The binder covers a broad, largely hydrophobic surface of an NYN domain-containing protein from the Patescibacteria group. One binder strand pairs with an exposed target strand, while a binder helix lies among aromatic and aliphatic side chains nearby.

Target sequence: MDIQEFKTQYYFFQPEMYGNIYAFVDFGNVRPWAKDFWPDENRFRFCSEVDIKKLSEVCDWVKPKRKFFYYGHFAKRNDLDINHRLNVRHRSSFFRIDKALKSGFLTKTKEVKVISQYDEDGKFLGKLPKCNFDVEITMDMLMKINKYDSVMLFSGDSDFGELLVI

Starting minibinder, 70 residues: MRIRLFRNGKPVPLSDEASQGALLVKKNPKEPLPPPNPIIIEDDDGRLVASGHYIPASDLRFLLAGDDDD

Predicted starting complex, target first:
């Protein structure tokens, strides 16, 4: 499907009908969407996340008055063994935030919480990064409700409920 | 509250299509937004609450993949 057909088919047919648009991007939910594009075994492992600049370009097709980028970052750690991997993730987080800013997003960030997981027998299962923006996005949408006529939301099914009452 | 999704002019089940995607909806529109693929959101009295368009992530991914667009 070429870009002109896509724009005509999906959501740029009459963008003027939407008035002022605010876009809200929960990057944690959006990030893996490009991964599902190539489901082959390790064939396309380098295409594992959405390109932030391309995401911004898709948002810009509707000429939003504001676009917000919600992203959990890894904090810098000083502990030698565990913190090496986390500090690599911290530097990668910084580059993603910088790319979002340079792409015209207003960024909303908070620190990722790393939670140790155990089974019912106390066996260590691993560490899981956790960062949920559902509350923050919902609050921002409500606090800014008089600033927009329409919302563009990049997220999963659970977010449809929050949108219904606005 | 009723949420109706359309694709290629045909209604689709919300649970089957809306796993991940981009949603663009207008608050309190006077009438449902036109095809293609509109979303229509009504309250329990059938009153129009919001209307817009939805694009599933599976249809967006070719636009969003970065590193190996050969």
């Amino acid at each position: 499907m070429d870009i002109q057909e896509f724009k005509t088919q999906y959501y740029f047919f009459q963008p003027e009908m939407y008035g002022n648009i605010y876009a809200f991007v929960d990057f944690g939910n959006v990030r893996p969407w490009a991964k599902d594009f190539w489901p082959d075994e390790n064939r396309f492992r380098f295409c594992s996340e959405v390109d932030i600049k391309k995401l911004s370009e898709v948002c810009d097709w509707v000429k939003p008055k504001r676009k917000f980028f919600y992203y959990g970052h890894f904090a810098k750690r000083n502990d030698l063994d565990i913190n090496h991997r986390l500090n690599v993730r911290h530097r990668s987080s910084f580059f993603r935030i910088d790319k979002a800013l340079k792409s015209g997003f207003l960024t909303k960030t908070k620190e990722v919480k790393v939670i140790s997981q155990y089974d019912e027998d106390g066996k260590f299962l691993g560490k899981l990064p956790k960062c949920n923006f559902d509350v923050e996005i919902t609050m921002d949408m409500l606090m800014k409700i008089n600033k927009y006529d329409s919302v563009m939301l990049f997220s999963g099914d659970s977010d449809f409920g929050e949108l219904l009452v606005i | 509250m009723r949420i109706r999704l359309f694709r290629n002019g045909k209604p689709v089940p919300l649970s089957d299509e809306a796993s991940q995607g981009a949603l663009l909806v207008k608050k309190n529109p006077k009438e449902p937004l036109p095809p293609p693929n509109p979303i229509i959101i009504e309250d329990d009295d059938g009153r129009l609450v919001a209307s817009g368009h939805y694009i599933p992530a599976s249809d967006l991914r070719f636009l969003l993949a970065g590193d190996d667009d050969d």

Every structure and binding outcome here is computed, and none is measured. Each variant makes one replacement in the parent sequence, meaning the best binder so far.

## Variant 1: Q20R

Q20R is a predicted improvement on the starting design and is carried forward. In this binder loop, glutamine hydrogen-bonds to target Trp33 and rests against Trp33 and Gly156. Arginine keeps only the Gly156 contact, so the local change does not explain the gain. New packing elsewhere, including binder Leu64 against target Trp33, may contribute.

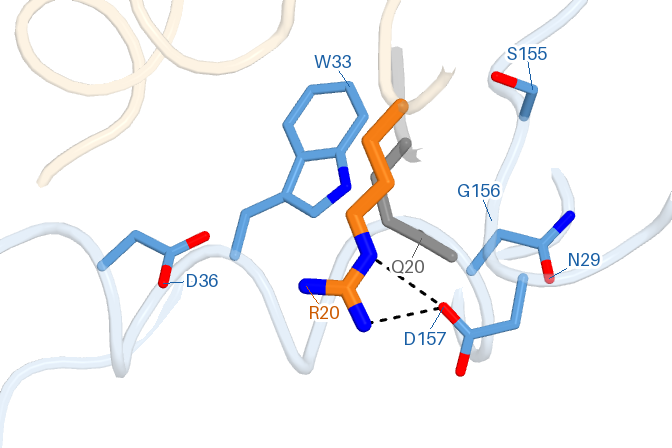
Q20R near target Trp33 and Gly156, with the old side chain gray, the new one orange and target residues blue. Each close-up shows one of several predicted models, with close polar atoms joined by dashes; the text counts only contacts that most of the models share.

## Variant 2: L23F

The L23F variant is a stronger predicted binder and becomes the parent sequence. This strand position keeps its backbone hydrogen bond to target Leu153 and its contact with Phe160, and now also meets Ser155. The ring plausibly covers the surface beside Phe160 more fully. Binder Met1 also shifts from target Leu164 to Gly161, Glu162 and Val165.

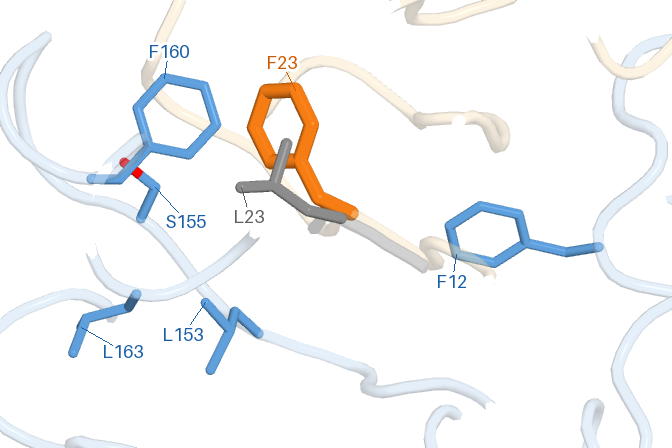
L23F beside target Leu153, Ser155 and Phe160.

## Variant 3: S19Y

S19Y leaves the modelled grip about as it was and is not retained. Like serine, tyrosine in this loop bonds through its backbone to target Ser155 and touches Asp157 and Ser158. It loses contact with Phe160, and its larger ring finds no new partner.

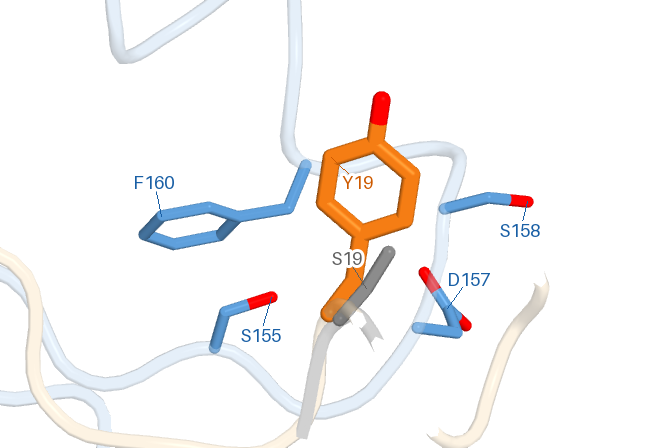
S19Y with target Ser155, Asp157, Ser158 and Phe160.

## Variant 4: G21L

Against the parent sequence, G21L is predicted to leave binding essentially unchanged, so glycine stays. Backbone pairing with target Ser155 survives, and leucine adds no packing of its own. This strand position appears to work through its main chain.

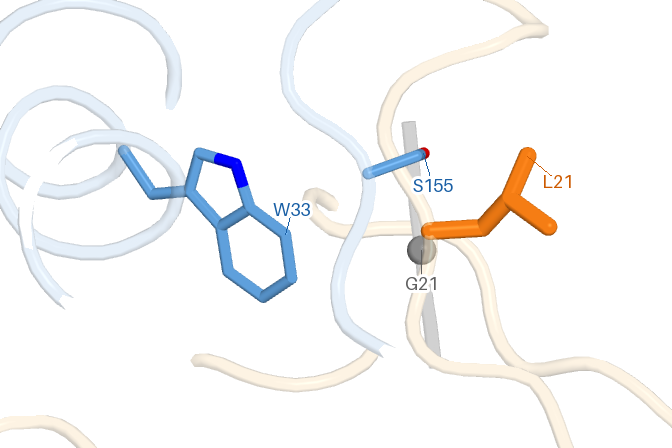
G21L near target Trp33 and Ser155.

## Variant 5: G21P

With G21P, predicted affinity falls sharply, and the replacement is dropped. The backbone bond to target Ser155 disappears, leaving only glancing contact. Hydrogen bonds from binder Ser19 to target Ser155 and from binder Asp16 to target Ser158 go too. Unlike glycine or leucine, proline has no amide hydrogen and constrains the backbone with a ring, which probably disrupts the strand pairing.

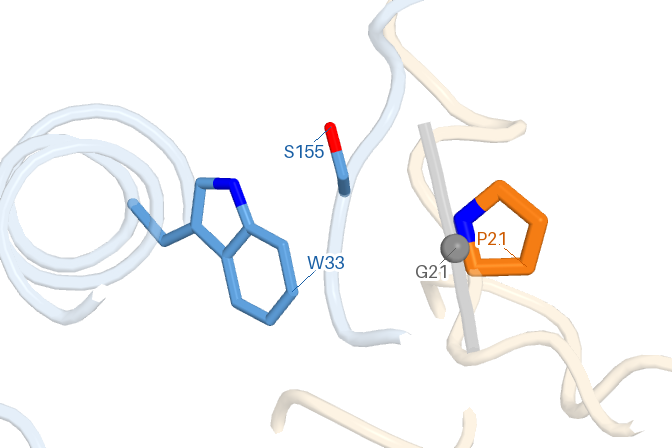
G21P near target Trp33 and Ser155.

## Variant 6: K27W

K27W makes the design bind worse in the prediction and is set aside. At this end of the binder strand, tryptophan preserves lysine's contact with target Tyr148 and backbone bond to Asp149, and adds packing against Leu164 and Ile166. Losses elsewhere, at binder Met1 and Asp16, may outweigh that packing, though the cause is unclear.

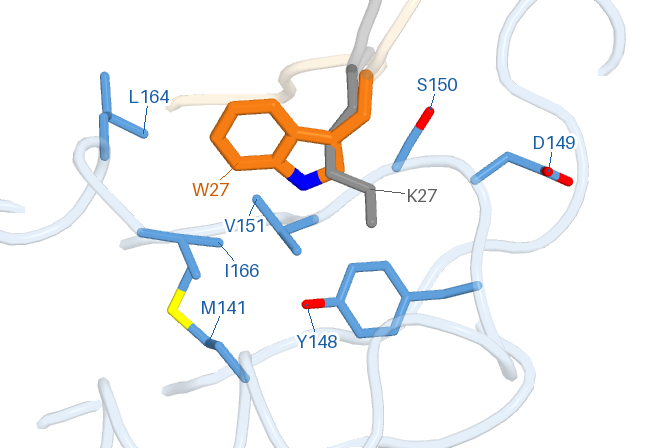
K27W among target Tyr148, Asp149, Leu164 and Ile166.

## Variant 7: I55M

I55M brings no appreciable predicted change, and the parent sequence stands. Isoleucine on this strand touches target Phe6, Tyr10 and Phe12, whereas methionine touches Phe6, Tyr11 and Trp61. The aromatic cluster seems to accommodate either hydrophobic shape.

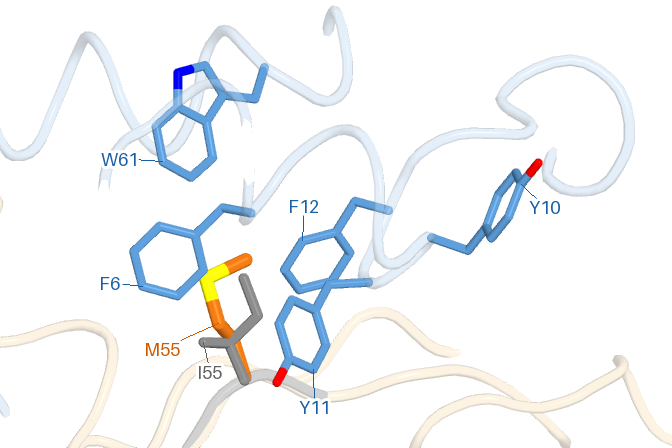
I55M among target Phe6, Tyr10, Tyr11, Phe12 and Trp61.

## Variant 8: P35R

The P35R variant is computed to be a roughly equivalent binder and is not kept. The loop proline only grazes target Tyr11, and arginine finds no lasting partner, suggesting that neither contributes much to the interface.

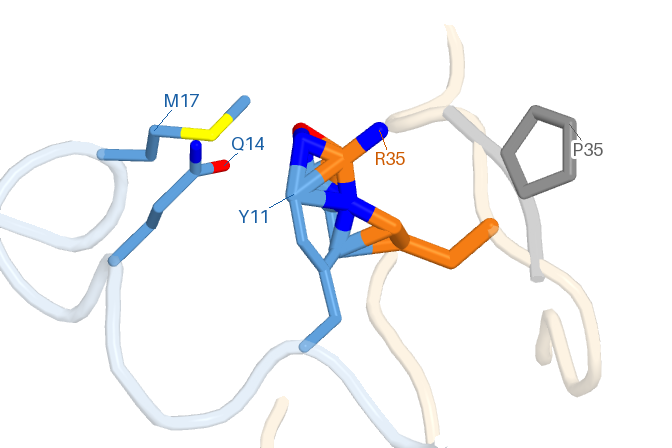
P35R near target Tyr11, Gln14 and Met17.

## Variant 9: A57V

After A57V, the expected grip is much the same, so alanine remains. Both side chains rest against target Trp33 from the binder helix, and valine's extra methyl groups reach no further target residue.

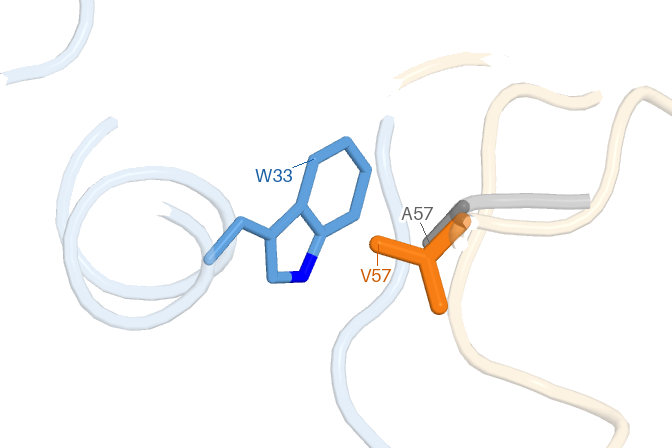
A57V beside target Trp33.

## Variant 10: L33F

L33F is predicted to give a better binder and joins the parent sequence. The loop leucine touches target Tyr18, while phenylalanine spans both Met17 and Tyr18. Binder Ala65 also picks up target Phe37. Aromatic rings generally sit well against methionine and tyrosine, but these contacts alone do not establish the cause of the gain.

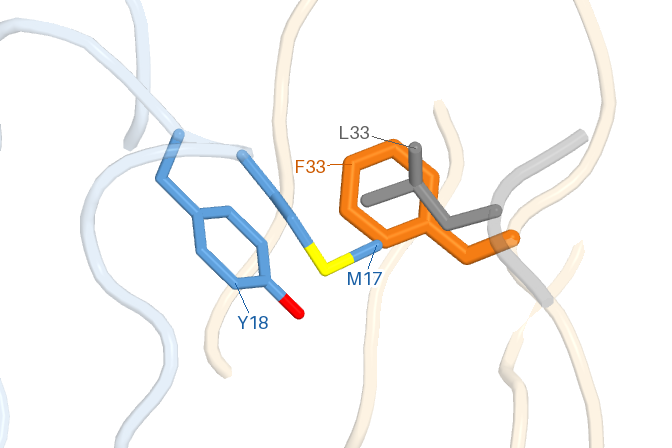
L33F beside target Met17 and Tyr18.

## Variant 11: L14K

Where L14K is made, computed affinity slips, so leucine stays. This loop leucine only brushes target Ser158 and Phe160, and lysine brushes Ser158 alone. A charge may be unwelcome near Phe160 or may unsettle the loop, where binder Ser19 loses target Asp157, but such faint contacts explain little.

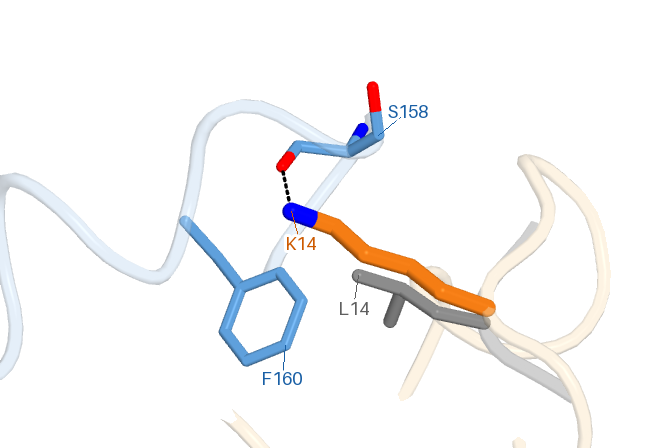
L14K near target Ser158 and Phe160.

## Variant 12: F33P

F33P makes little difference to predicted binding, and phenylalanine is retained. Proline gives up the contacts with target Met17 and Tyr18, while binder Pro34 gains target Tyr11 and binder Pro36 gains target Gln9. The loop may compensate by settling differently, so an aromatic ring here appears dispensable.

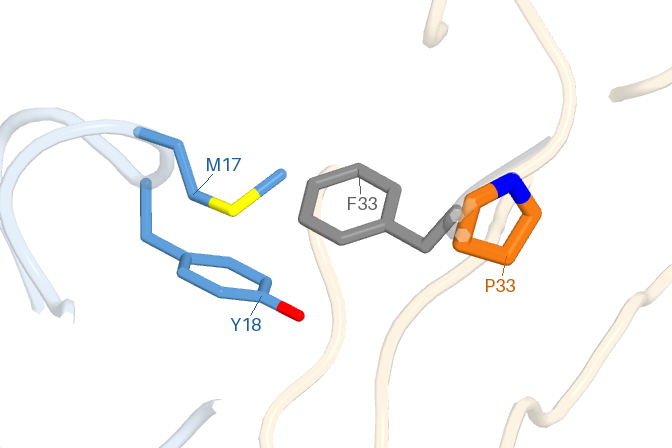
F33P near target Met17 and Tyr18.

## Variant 13: A57E

A57E yields no clear predicted change from the parent sequence and is not adopted. Glutamate lies against target Trp33 as alanine does and forms no salt bridge. With valine also tolerated, this helix position is probably partly exposed to solvent.

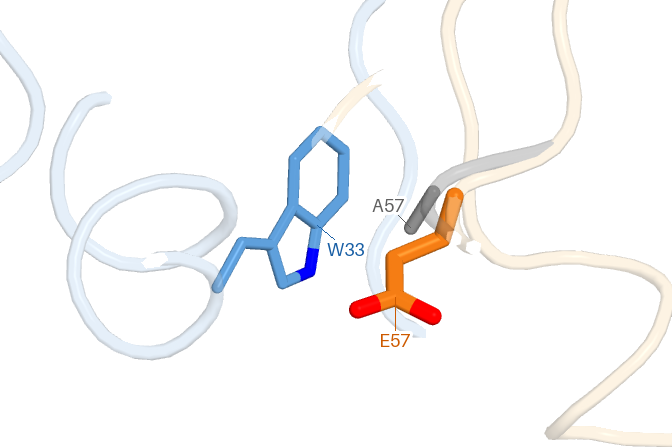
A57E beside target Trp33.

## Variant 14: L64A

The L64A variant is modelled as a comparable binder and is not carried forward. Leucine in the helix contacts target Trp33, Val50, Lys54 and Leu55 and makes a backbone bond to Asp51. Alanine instead meets Trp38 and Cys47. Binder Ala57 and Arg61 also gain target Trp38, suggesting that the helix shifts to offset the loss.

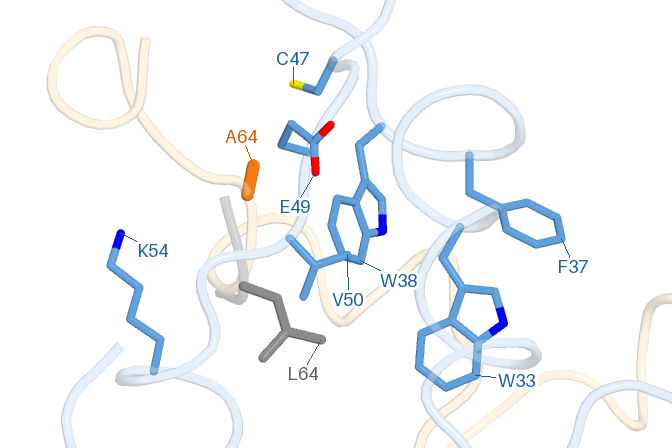
L64A among target Trp33, Trp38, Cys47, Val50 and Lys54.

## Variant 15: L60A

L60A keeps the predicted grip about level, and the parent sequence is unchanged. Shortening this helix side chain preserves contact with target Trp33 but loses Val58. A new salt bridge between binder Arg20 and target Asp36 may help compensate.

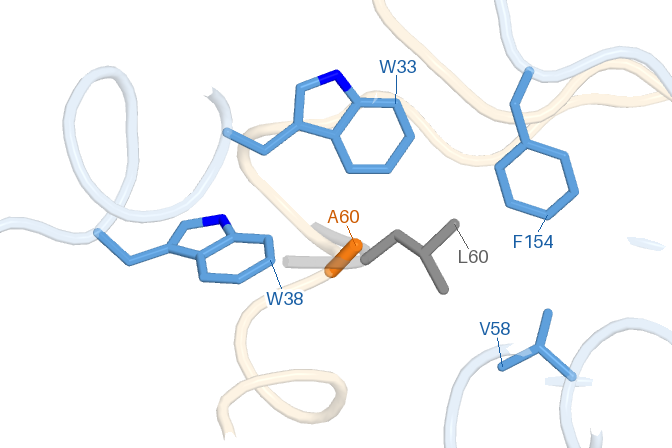
L60A with target Trp33, Trp38, Val58 and Phe154.

## Variant 16: I3R

I3R is predicted to leave a poorer binder and is discarded. Isoleucine on the binder's first strand lies against target Phe160, and arginine trades that contact for a hydrogen bond to the Ser158 backbone. Binder Met1 and Asp16 lose packing too. The polar bond probably cannot make up for lost hydrophobic cover on the ring.

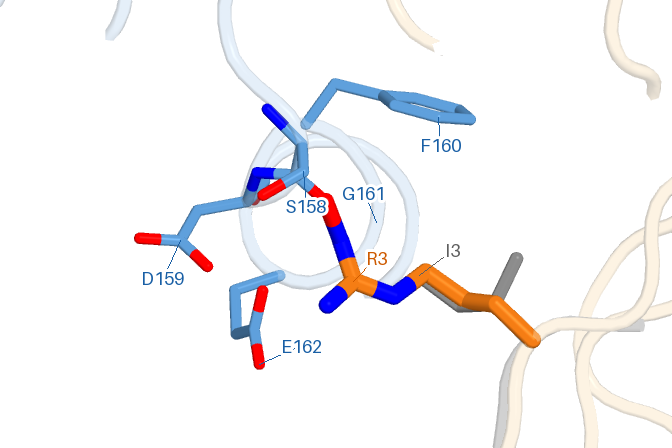
I3R near target Ser158, Phe160, Gly161 and Glu162.

## The resulting design

The best design combines Q20R, L23F and L33F and is predicted to bind far better than the start, with a confidently modelled interface.

Final sequence: MRIRLFRNGKPVPLSDEASRGAFLVKKNPKEPFPPPNPIIIEDDDGRLVASGHYIPASDLRFLLAGDDDD

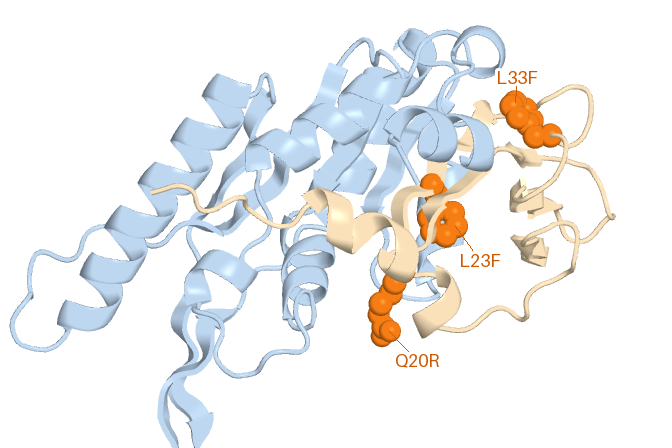
The final complex, with the target pale blue, the binder pale orange and the Q20R, L23F and L33F side chains as orange spheres.

## What this target wants

The predictions favor a binder strand whose positions 21, 23, 25 and 27 pair with the backbone of target Ser155, Leu153, Val151 and Asp149. Position 21 accepts glycine or leucine, and lysine fares better than tryptophan at 27. They also favor hydrophobic cover for target Phe160, supplied by binder Ile3, Phe23 and Ile39. In the binder loops, arginine is preferred to glutamine at 20 and phenylalanine to leucine at 33, although proline does about as well there.

Binder Leu24, Ile55 and the helix cover much of the remaining hydrophobic surface. Positions 55, 57, 60 and 64 tolerate the single replacements tried, without predicted gain. The predictions argue most strongly against proline at 21 in the paired strand, and also against exchanging hydrophobic residues for positive charges at binder positions 3 and 14, near target Phe160.